Biochemist: A tryptophan on a strand of our target, a Dabb family protein from Bacteroidota, lies beside the tail of an 87-residue minibinder.

The target sequence is: MEKLVTEVVRHIVIWKLKETDPGQKFRILEEFRSRLLALKNEIPGITGMEVKFNAEKASASNDDIVLIADFTDWKALNDYQVHPAHQNLVSWVSAVRISRSAIDYEI

The starting binder is: FANLSDAERLRLGAEYLAAFFEDGDQQAVRRLFALAGRGNFEENMDRIVNYYFAANPELSPERRRLVETLRAAARENGPDPDFLFDV

A model of the two together, with the target as the first chain:
Amino acid sequence: MEKLVTEVVRHIVIWKLKETDPGQKFRILEEFRSRLLALKNEIPGITGMEVKFNAEKASASNDDIVLIADFTDWKALNDYQVHPAHQNLVSWVSAVRISRSAIDYEI
Amino acid sequence: FANLSDAERLRLGAEYLAAFFEDGDQQAVRRLFALAGRGNFEENMDRIVNYYFAANPELSPERRRLVETLRAAARENGPDPDFLFDV
Repeated sequence: MEKLVTEVVRHIVIWKLKETDPGQKFRILEEFRSRLLALKNEIPGITGMEVKFNAEKASASNDDIVLIADFTDWKALNDYQVHPAHQNLVSWVSAVRISRSAIDYEI
Repeated sequence: FANLSDAERLRLGAEYLAAFFEDGDQQAVRRLFALAGRGNFEENMDRIVNYYFAANPELSPERRRLVETLRAAARENGPDPDFLFDV
């Protein structure tokens, strides 16, 4: 069966970090963002990517960092999940985060 | 599903790989890991991946690399696929 309609998939992931010291946390946040943004250039099928931190004015009980990434289709998202660059980052993220929440949807 | 022959398990596992990579079905990879986890996970995953490659000899080098990465990551992380979805 062939279907030509493909939908962009939006992948949103929010993490809370283990680190609580403001200076050390900021350095981890910067590295996290840098590593995430590098994936856009290394992994095909990413049509958009945004990485943001919880604002200084926002509640400290909020999570710390969000990824909002768009993929050409579900196949591109699945390829991303198993890509070597992504898997290397997963190891680093696992060491620095305490929680992860995510939603994927079509736009 | 407890009554699947070895050949049926390999075929079903290869179908889950195809659904994940070709159809974009994220739940298929969880079913794959559950299937492989019935017994020796690493041996089952290796056999399923080898069967999939044999059934799909025209896979691009890029596609083969991604399947190999999944196999390697499965070997390193074990039968719970949650590690795939962390980022």

Structural biologist: That is the target's Trp15. Nearby, the binder's helices lie against the target's Asn78, Val82 and Gln87. Every structure here is a computed model, and every outcome a prediction rather than a measurement.

Biochemist: Take F21N, D86M and V87F. The binder's Phe21 rests on Val82, Asp86 forms a salt bridge with Arg97, and the terminal Val87 sits among Trp15, His86, Val90 and Val93. What happens?

Structural biologist: The design scores below the start. Phe87 reaches further, to the target's Leu36, Leu39 and Leu89, but loses the backbone hydrogen bond to His11. Met86 gives up the salt bridge, and Asn21 leaves Val82. Any of these losses could outweigh the added packing.

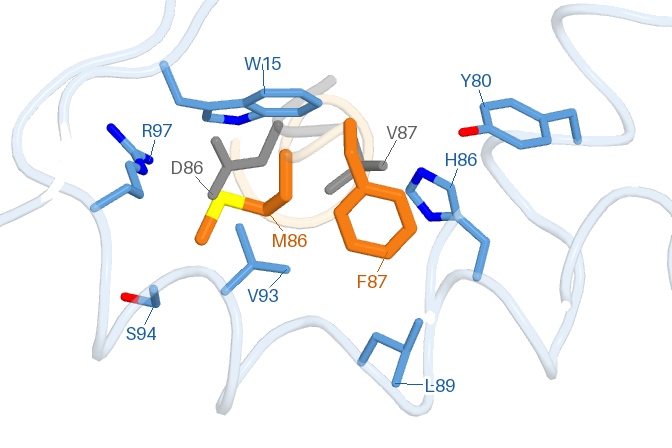
V87F and D86M near Trp15, His86 and Arg97, with old side chains gray, new ones orange and target residues blue. Here and below, any dashes link polar atoms that lie close in one sampled model; only those that persist from model to model count as bonds in the text.

Biochemist: What about V87M alone, replacing that same valine beside the target's Trp15?

Structural biologist: It scores level with the start and is not kept. The backbone of Met87 bonds to the target's His11 and Tyr80, and its side chain gains Leu89 but loses Val90. That looks like an even trade.

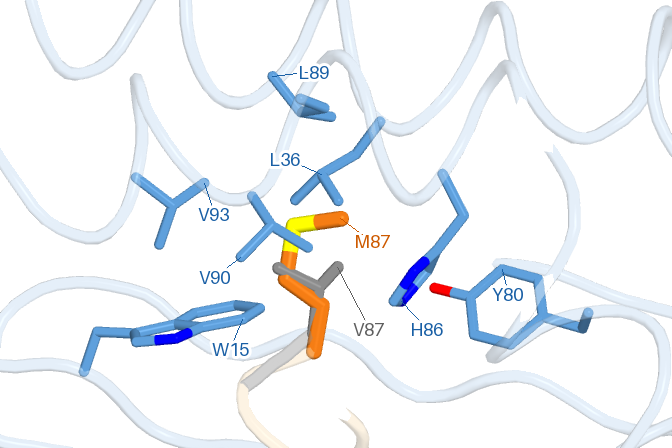
V87M among the target's Trp15, Tyr80, Leu89 and Val90.

Biochemist: The binder's Glu76, on helix 4, has no lasting contact with the target. What does E76R do?

Structural biologist: The modelled interface is essentially unchanged. Arg76 only grazes the target's Gln87, probably too peripheral a contact for the charge reversal to matter.

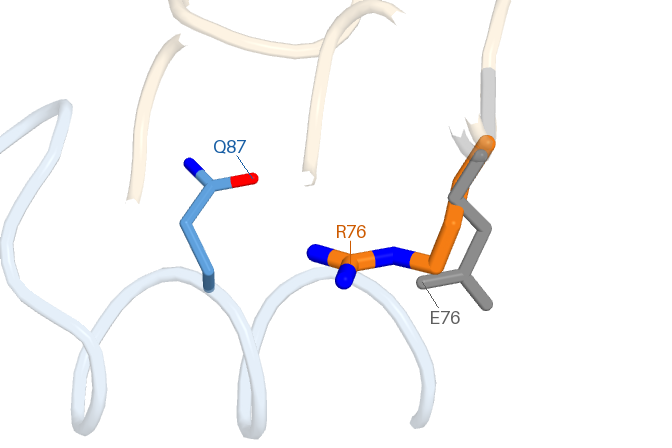
E76R beside the target's Gln87.

Biochemist: Consider Q26M, L66V and L70Y. The binder's Gln26 touches Trp74 and hydrogen-bonds to Asn78, Leu66 lies against Asp79, Val82 and His83, and Leu70 also meets Val82.

Structural biologist: The modelled interface deteriorates sharply, and the binder can no longer be placed reliably. Removing a polar partner for the target's Asn78 while reshaping the packing around Val82 may be too much, but no single mutation can be blamed.

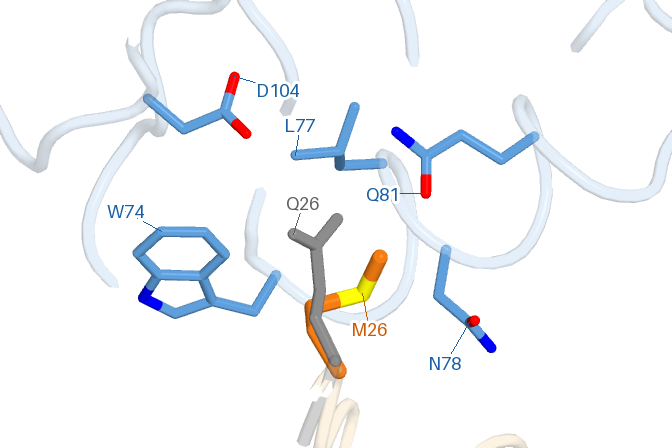
Q26M near the target's Trp74, Asn78 and Gln81.

Biochemist: And F20D, D25A and R63E? The binder's Phe20 covers Asn78 and Val82, with a backbone bond to Asn78. Asp25 brushes Asn78, and Arg63 pairs with Asp79.

Structural biologist: This design scores far below the start, with no dependable binding arrangement. Glu63 would put a negative charge beside the target's Asp79, so repulsion is plausible, though the other mutations may contribute.

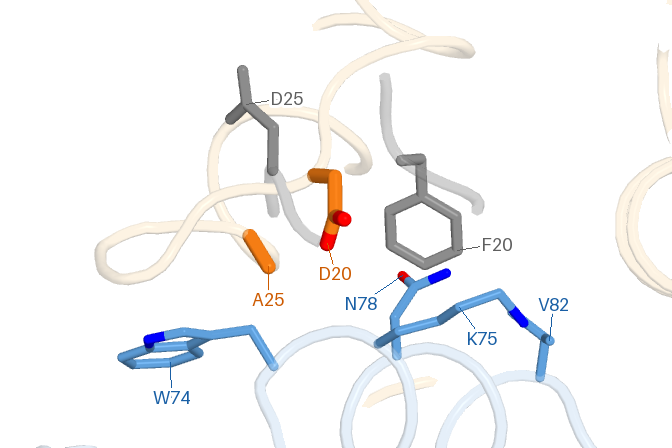
F20D and D25A near the target's Lys75, Asn78 and Val82.

Biochemist: Suppose F20E alone takes that ring away from the target's Asn78 and Val82.

Structural biologist: The result is about even with the start. Glu20 still touches Asn78, although its Val82 contact and backbone bond go, as does the bond from the binder's Gln26 to Asn78. The ring seems dispensable, and an acid here need not be harmful.

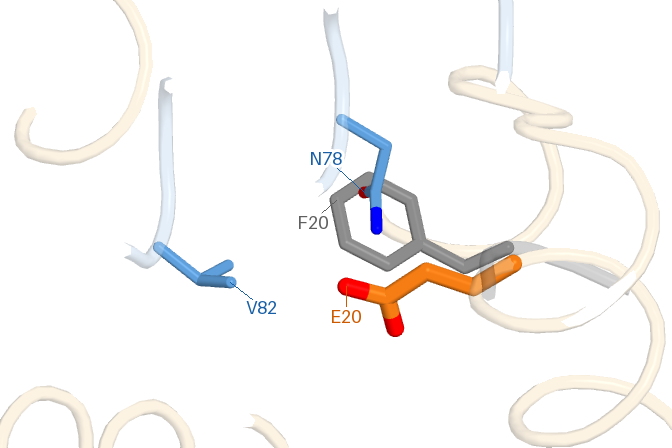
F20E beside the target's Asn78 and Val82.

Biochemist: How does V87Y fare, in the pocket where valine meets the target's Trp15, His86, Val90 and Val93?

Structural biologist: It scores far below the start, and the binder's placement becomes uncertain. Tyrosine is probably too bulky and rigid, or its hydroxyl too polar, for this largely hydrophobic pocket. Phenylalanine can at least be seated there, which casts suspicion on the hydroxyl.

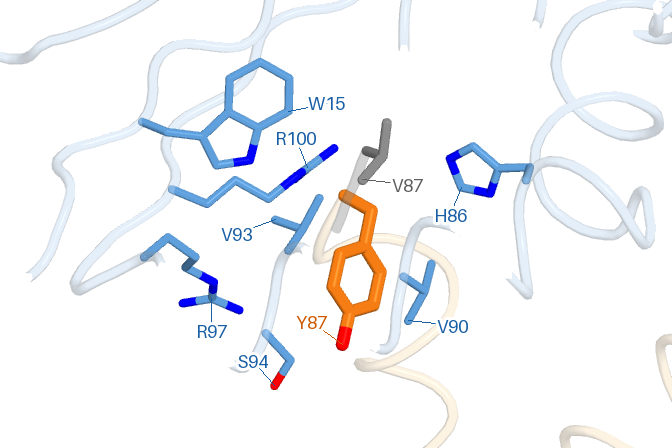
V87Y near the target's Trp15, His86, Val90 and Val93.

Biochemist: Next come T69E, F83Y and D86S. The binder's Thr69 touches Pro84, Phe83 leans on Gln87, and Asp86 pairs with Arg97.

Structural biologist: There is no real change, so the start remains the best design so far. Glu69 and Tyr83 keep the same partners. Ser86 loses the salt bridge but retains backbone bonds to the target's Trp15 and Arg100, which may be enough to hold the tail.

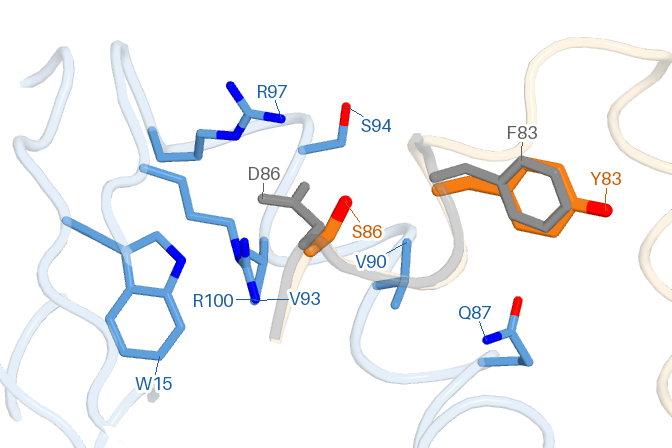
D86S and F83Y near the target's Trp15, Gln87, Arg97 and Arg100.

Biochemist: What if E76R, D86E and V87M come together? The binder's Glu76 is free, Asp86 meets Val90 and Arg97, and Val87 occupies the pocket.

Structural biologist: The modelled interface improves, and all three are carried forward. Glu86 keeps the salt bridge while reaching the target's Val93 and Ser94, Met87 adds Leu36 and Leu89, and Arg76 skims Gln87. Since E76R and V87M are each neutral alone, the longer acid or the combination probably matters.

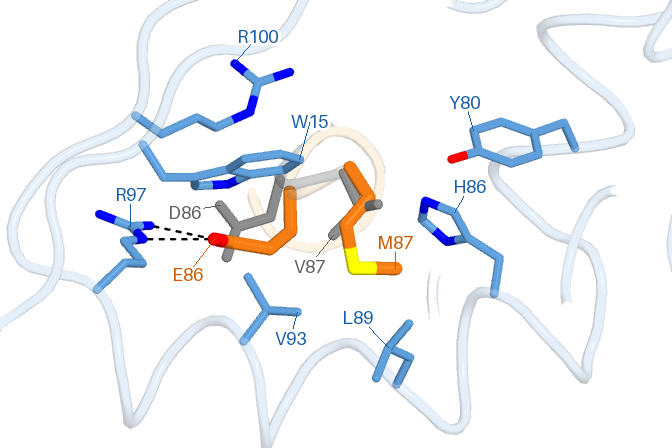
V87M and D86E among the target's Trp15, Leu89, Val93 and Arg97.

Biochemist: On that new background, take F20I, E22R and L70A. The binder's Phe20 covers Asn78 and Val82, Glu22 just reaches Lys75, and Leu70 touches Val82.

Structural biologist: It scores about the same as the best design so far and is set aside. Ile20 keeps only the backbone bond, Arg22 stays marginal, and Ala70 still meets Val82. The binder's Gly24 and Gln26 lose their bonds to Asn78, so this patch appears to tolerate some loosening.

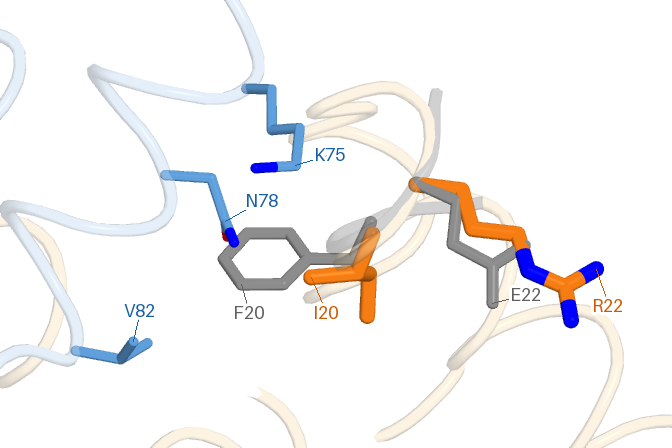
F20I and E22R near the target's Lys75, Asn78 and Val82.

Biochemist: What of D25N with E86D? The binder's Asp25 grazes Asn78, while Glu86 lies along Val90, Val93 and Ser94 and pairs with Arg97.

Structural biologist: That pair scores far below the best design so far. Asn25 still grazes Asn78. Asp86 keeps the salt bridge and backbone bonds but loses the packing along the target's helix. The shorter side chain is the visible suspect, although D25N could share the blame.

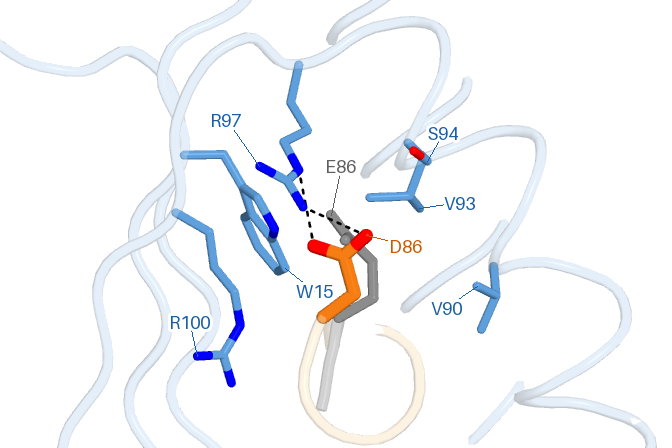
E86D near the target's Val90, Val93, Ser94 and Arg97.

Biochemist: How about L66A and M87V? The binder's Leu66 contacts Asp79, Val82 and His83, and Met87 extends through the pocket to Leu36.

Structural biologist: Here the modelled interface deteriorates. Ala66 hardly reaches Asp79 and Val82, Val87 falls short of Leu36, and the binder's Glu86 slips off Ser94. Both mutations remove hydrophobic bulk, so either could be responsible.

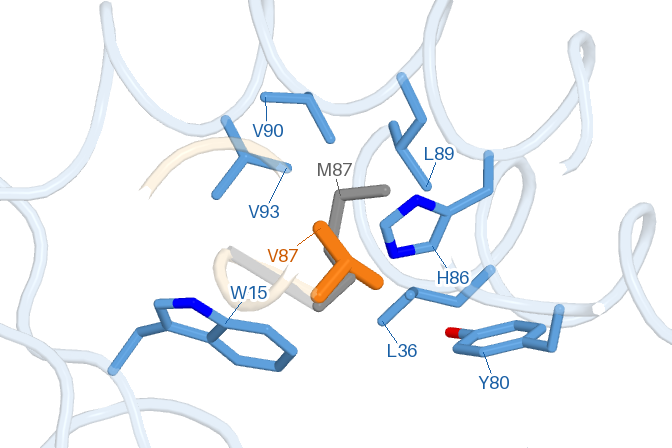
M87V among the target's Trp15, Leu36, Leu89 and Val93.

Biochemist: The binder's Phe83, on helix 5, rests against the target's Gln87. What follows from F83Q?

Structural biologist: It scores above the best design so far and is kept. Gln83 itself only brushes Gln87, Val90 and Ser94, but its neighbours gain hydrogen bonds: the Leu84 backbone to Gln87, Glu86 to Trp15, and the Met87 backbone to the target's His86. Some packing is lost elsewhere, yet replacing the ring with a flexible polar group may let the tail settle better.

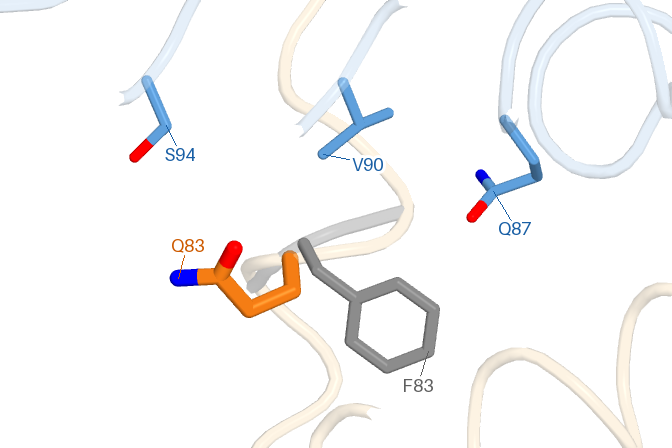
F83Q beside the target's Gln87, Val90 and Ser94.

Biochemist: Now take F20Y, R65Q and M87V. The binder's Phe20 sits on Asn78 and Val82, Arg65 on Pro84, and Met87 in the pocket.

Structural biologist: Together they score below the best design so far. Tyr20 adds a bond to the Asn78 backbone but leaves Val82, and Gln65 keeps Pro84. Val87 loses Leu36 and Val90, and the tail's newly gained hydrogen bonds disappear. That suggests methionine helps seat the tail, though M87V is again not isolated.

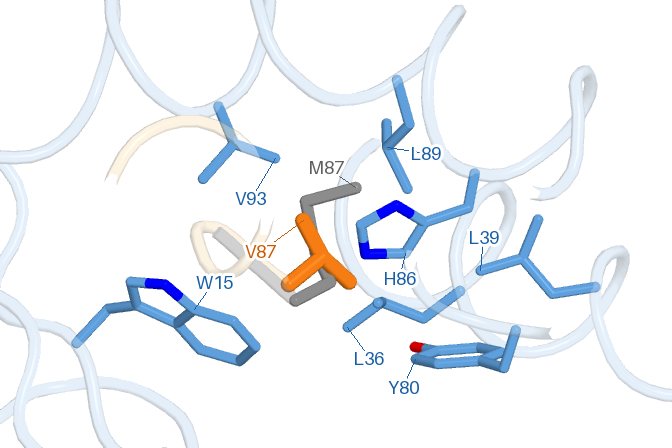
M87V near the target's Trp15, Leu36, Tyr80 and His86.

Biochemist: And T69S with N77L, both on helix 4? The binder's Thr69 now touches Val82, Pro84 and Gln87, while Asn77 has no steady partner.

Structural biologist: The modelled interface improves, making this the best design so far. Ser69 stays on Pro84 and hydrogen-bonds to the Val82 backbone, Leu77 lightly touches Gln87 and Val90, and the binder's Ala73 regains Gln87. The smaller serine may aim its hydroxyl more easily, but the credit belongs to the pair.

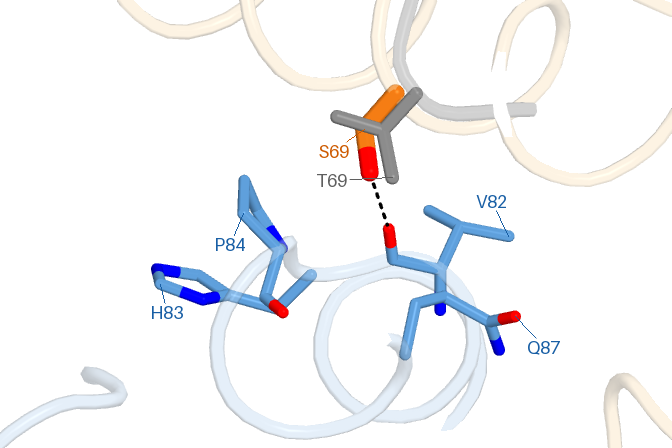
T69S beside the target's Val82, His83, Pro84 and Gln87.

Biochemist: What does E86D do alone? The binder's Glu86 bonds to Trp15 and Arg100, lies on Val90 and Val93, and pairs with Arg97.

Structural biologist: The design scores below the best so far. Asp86 keeps the salt bridge and the backbone bond to Arg100, but loses Trp15 and both valines. The charge is the same, so glutamate's extra methylene probably supplies useful reach and packing.

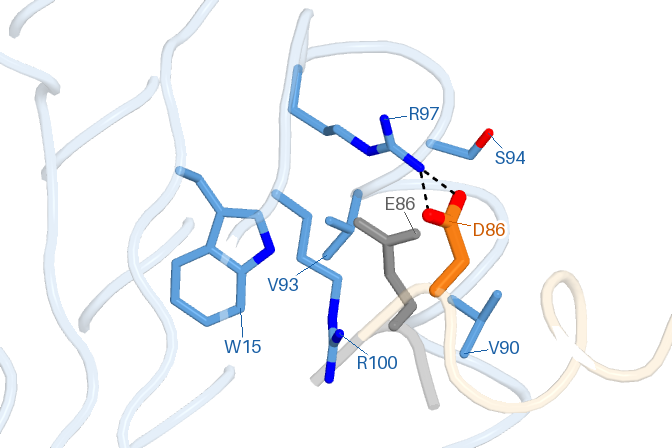
E86D near the target's Trp15, Val90, Val93 and Arg97.

Biochemist: The binder's Gln26, on helix 2, now hydrogen-bonds to the target's Asn78 and Gln81. What about Q26Y?

Structural biologist: With tyrosine, the modelled interface deteriorates. Tyr26 makes neither bond and scarcely meets Asn78. Other designs tolerate losing the Asn78 bond, so the cost may come from losing Gln81 too, or from accommodating the ring.

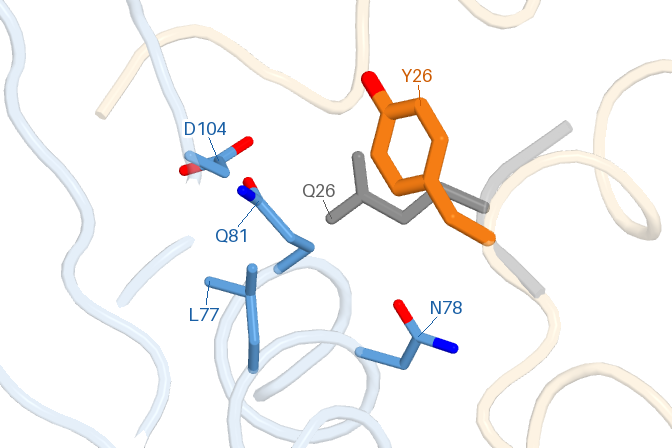
Q26Y near the target's Leu77, Asn78 and Gln81.

Biochemist: Which design is best overall?

Structural biologist: The one carrying T69S, E76R, N77L, F83Q, D86E and V87M. It scores far above the start, and its interface is predicted with confidence.

Its sequence is: FANLSDAERLRLGAEYLAAFFEDGDQQAVRRLFALAGRGNFEENMDRIVNYYFAANPELSPERRRLVESLRAAARRLGPDPDQLFEM

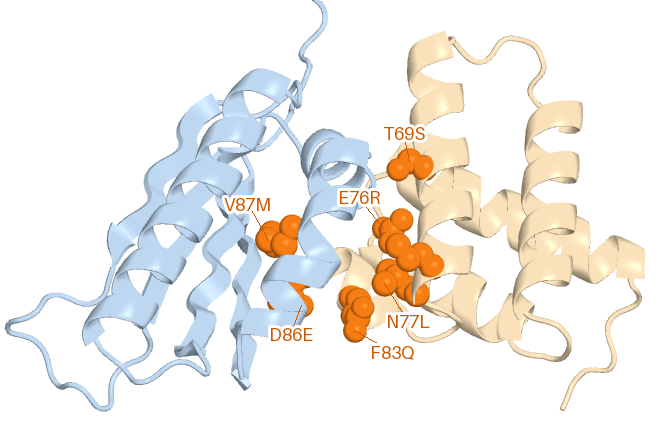
The final complex, with the target pale blue, the binder pale orange and side chains that differ from the start as orange spheres.

Biochemist: So what does this target want from a binder?

Structural biologist: The predictions favor a tail whose backbone bonds to the target's His11, Trp15 and Arg100. At binder position 86 they favor glutamate, long enough to pair with Arg97 while lying on Val90 and Val93. At 87 they favor a flexible hydrophobic residue for the pocket beside Trp15, though methionine's advantage appears only alongside other mutations. At 83, glutamine does better than phenylalanine.

On the binder's helices, the favored design keeps Gln26 bonded to Asn78 and Gln81, Arg63 paired with Asp79, and Leu66 and Ser69 against Val82, though the evidence for those last three comes from combined mutations. Binder position 20 is more forgiving. The things to avoid are tyrosine at 87 or 26, shortening Glu86 to aspartate and, less certainly, an acid at 63 or a smaller side chain at 66.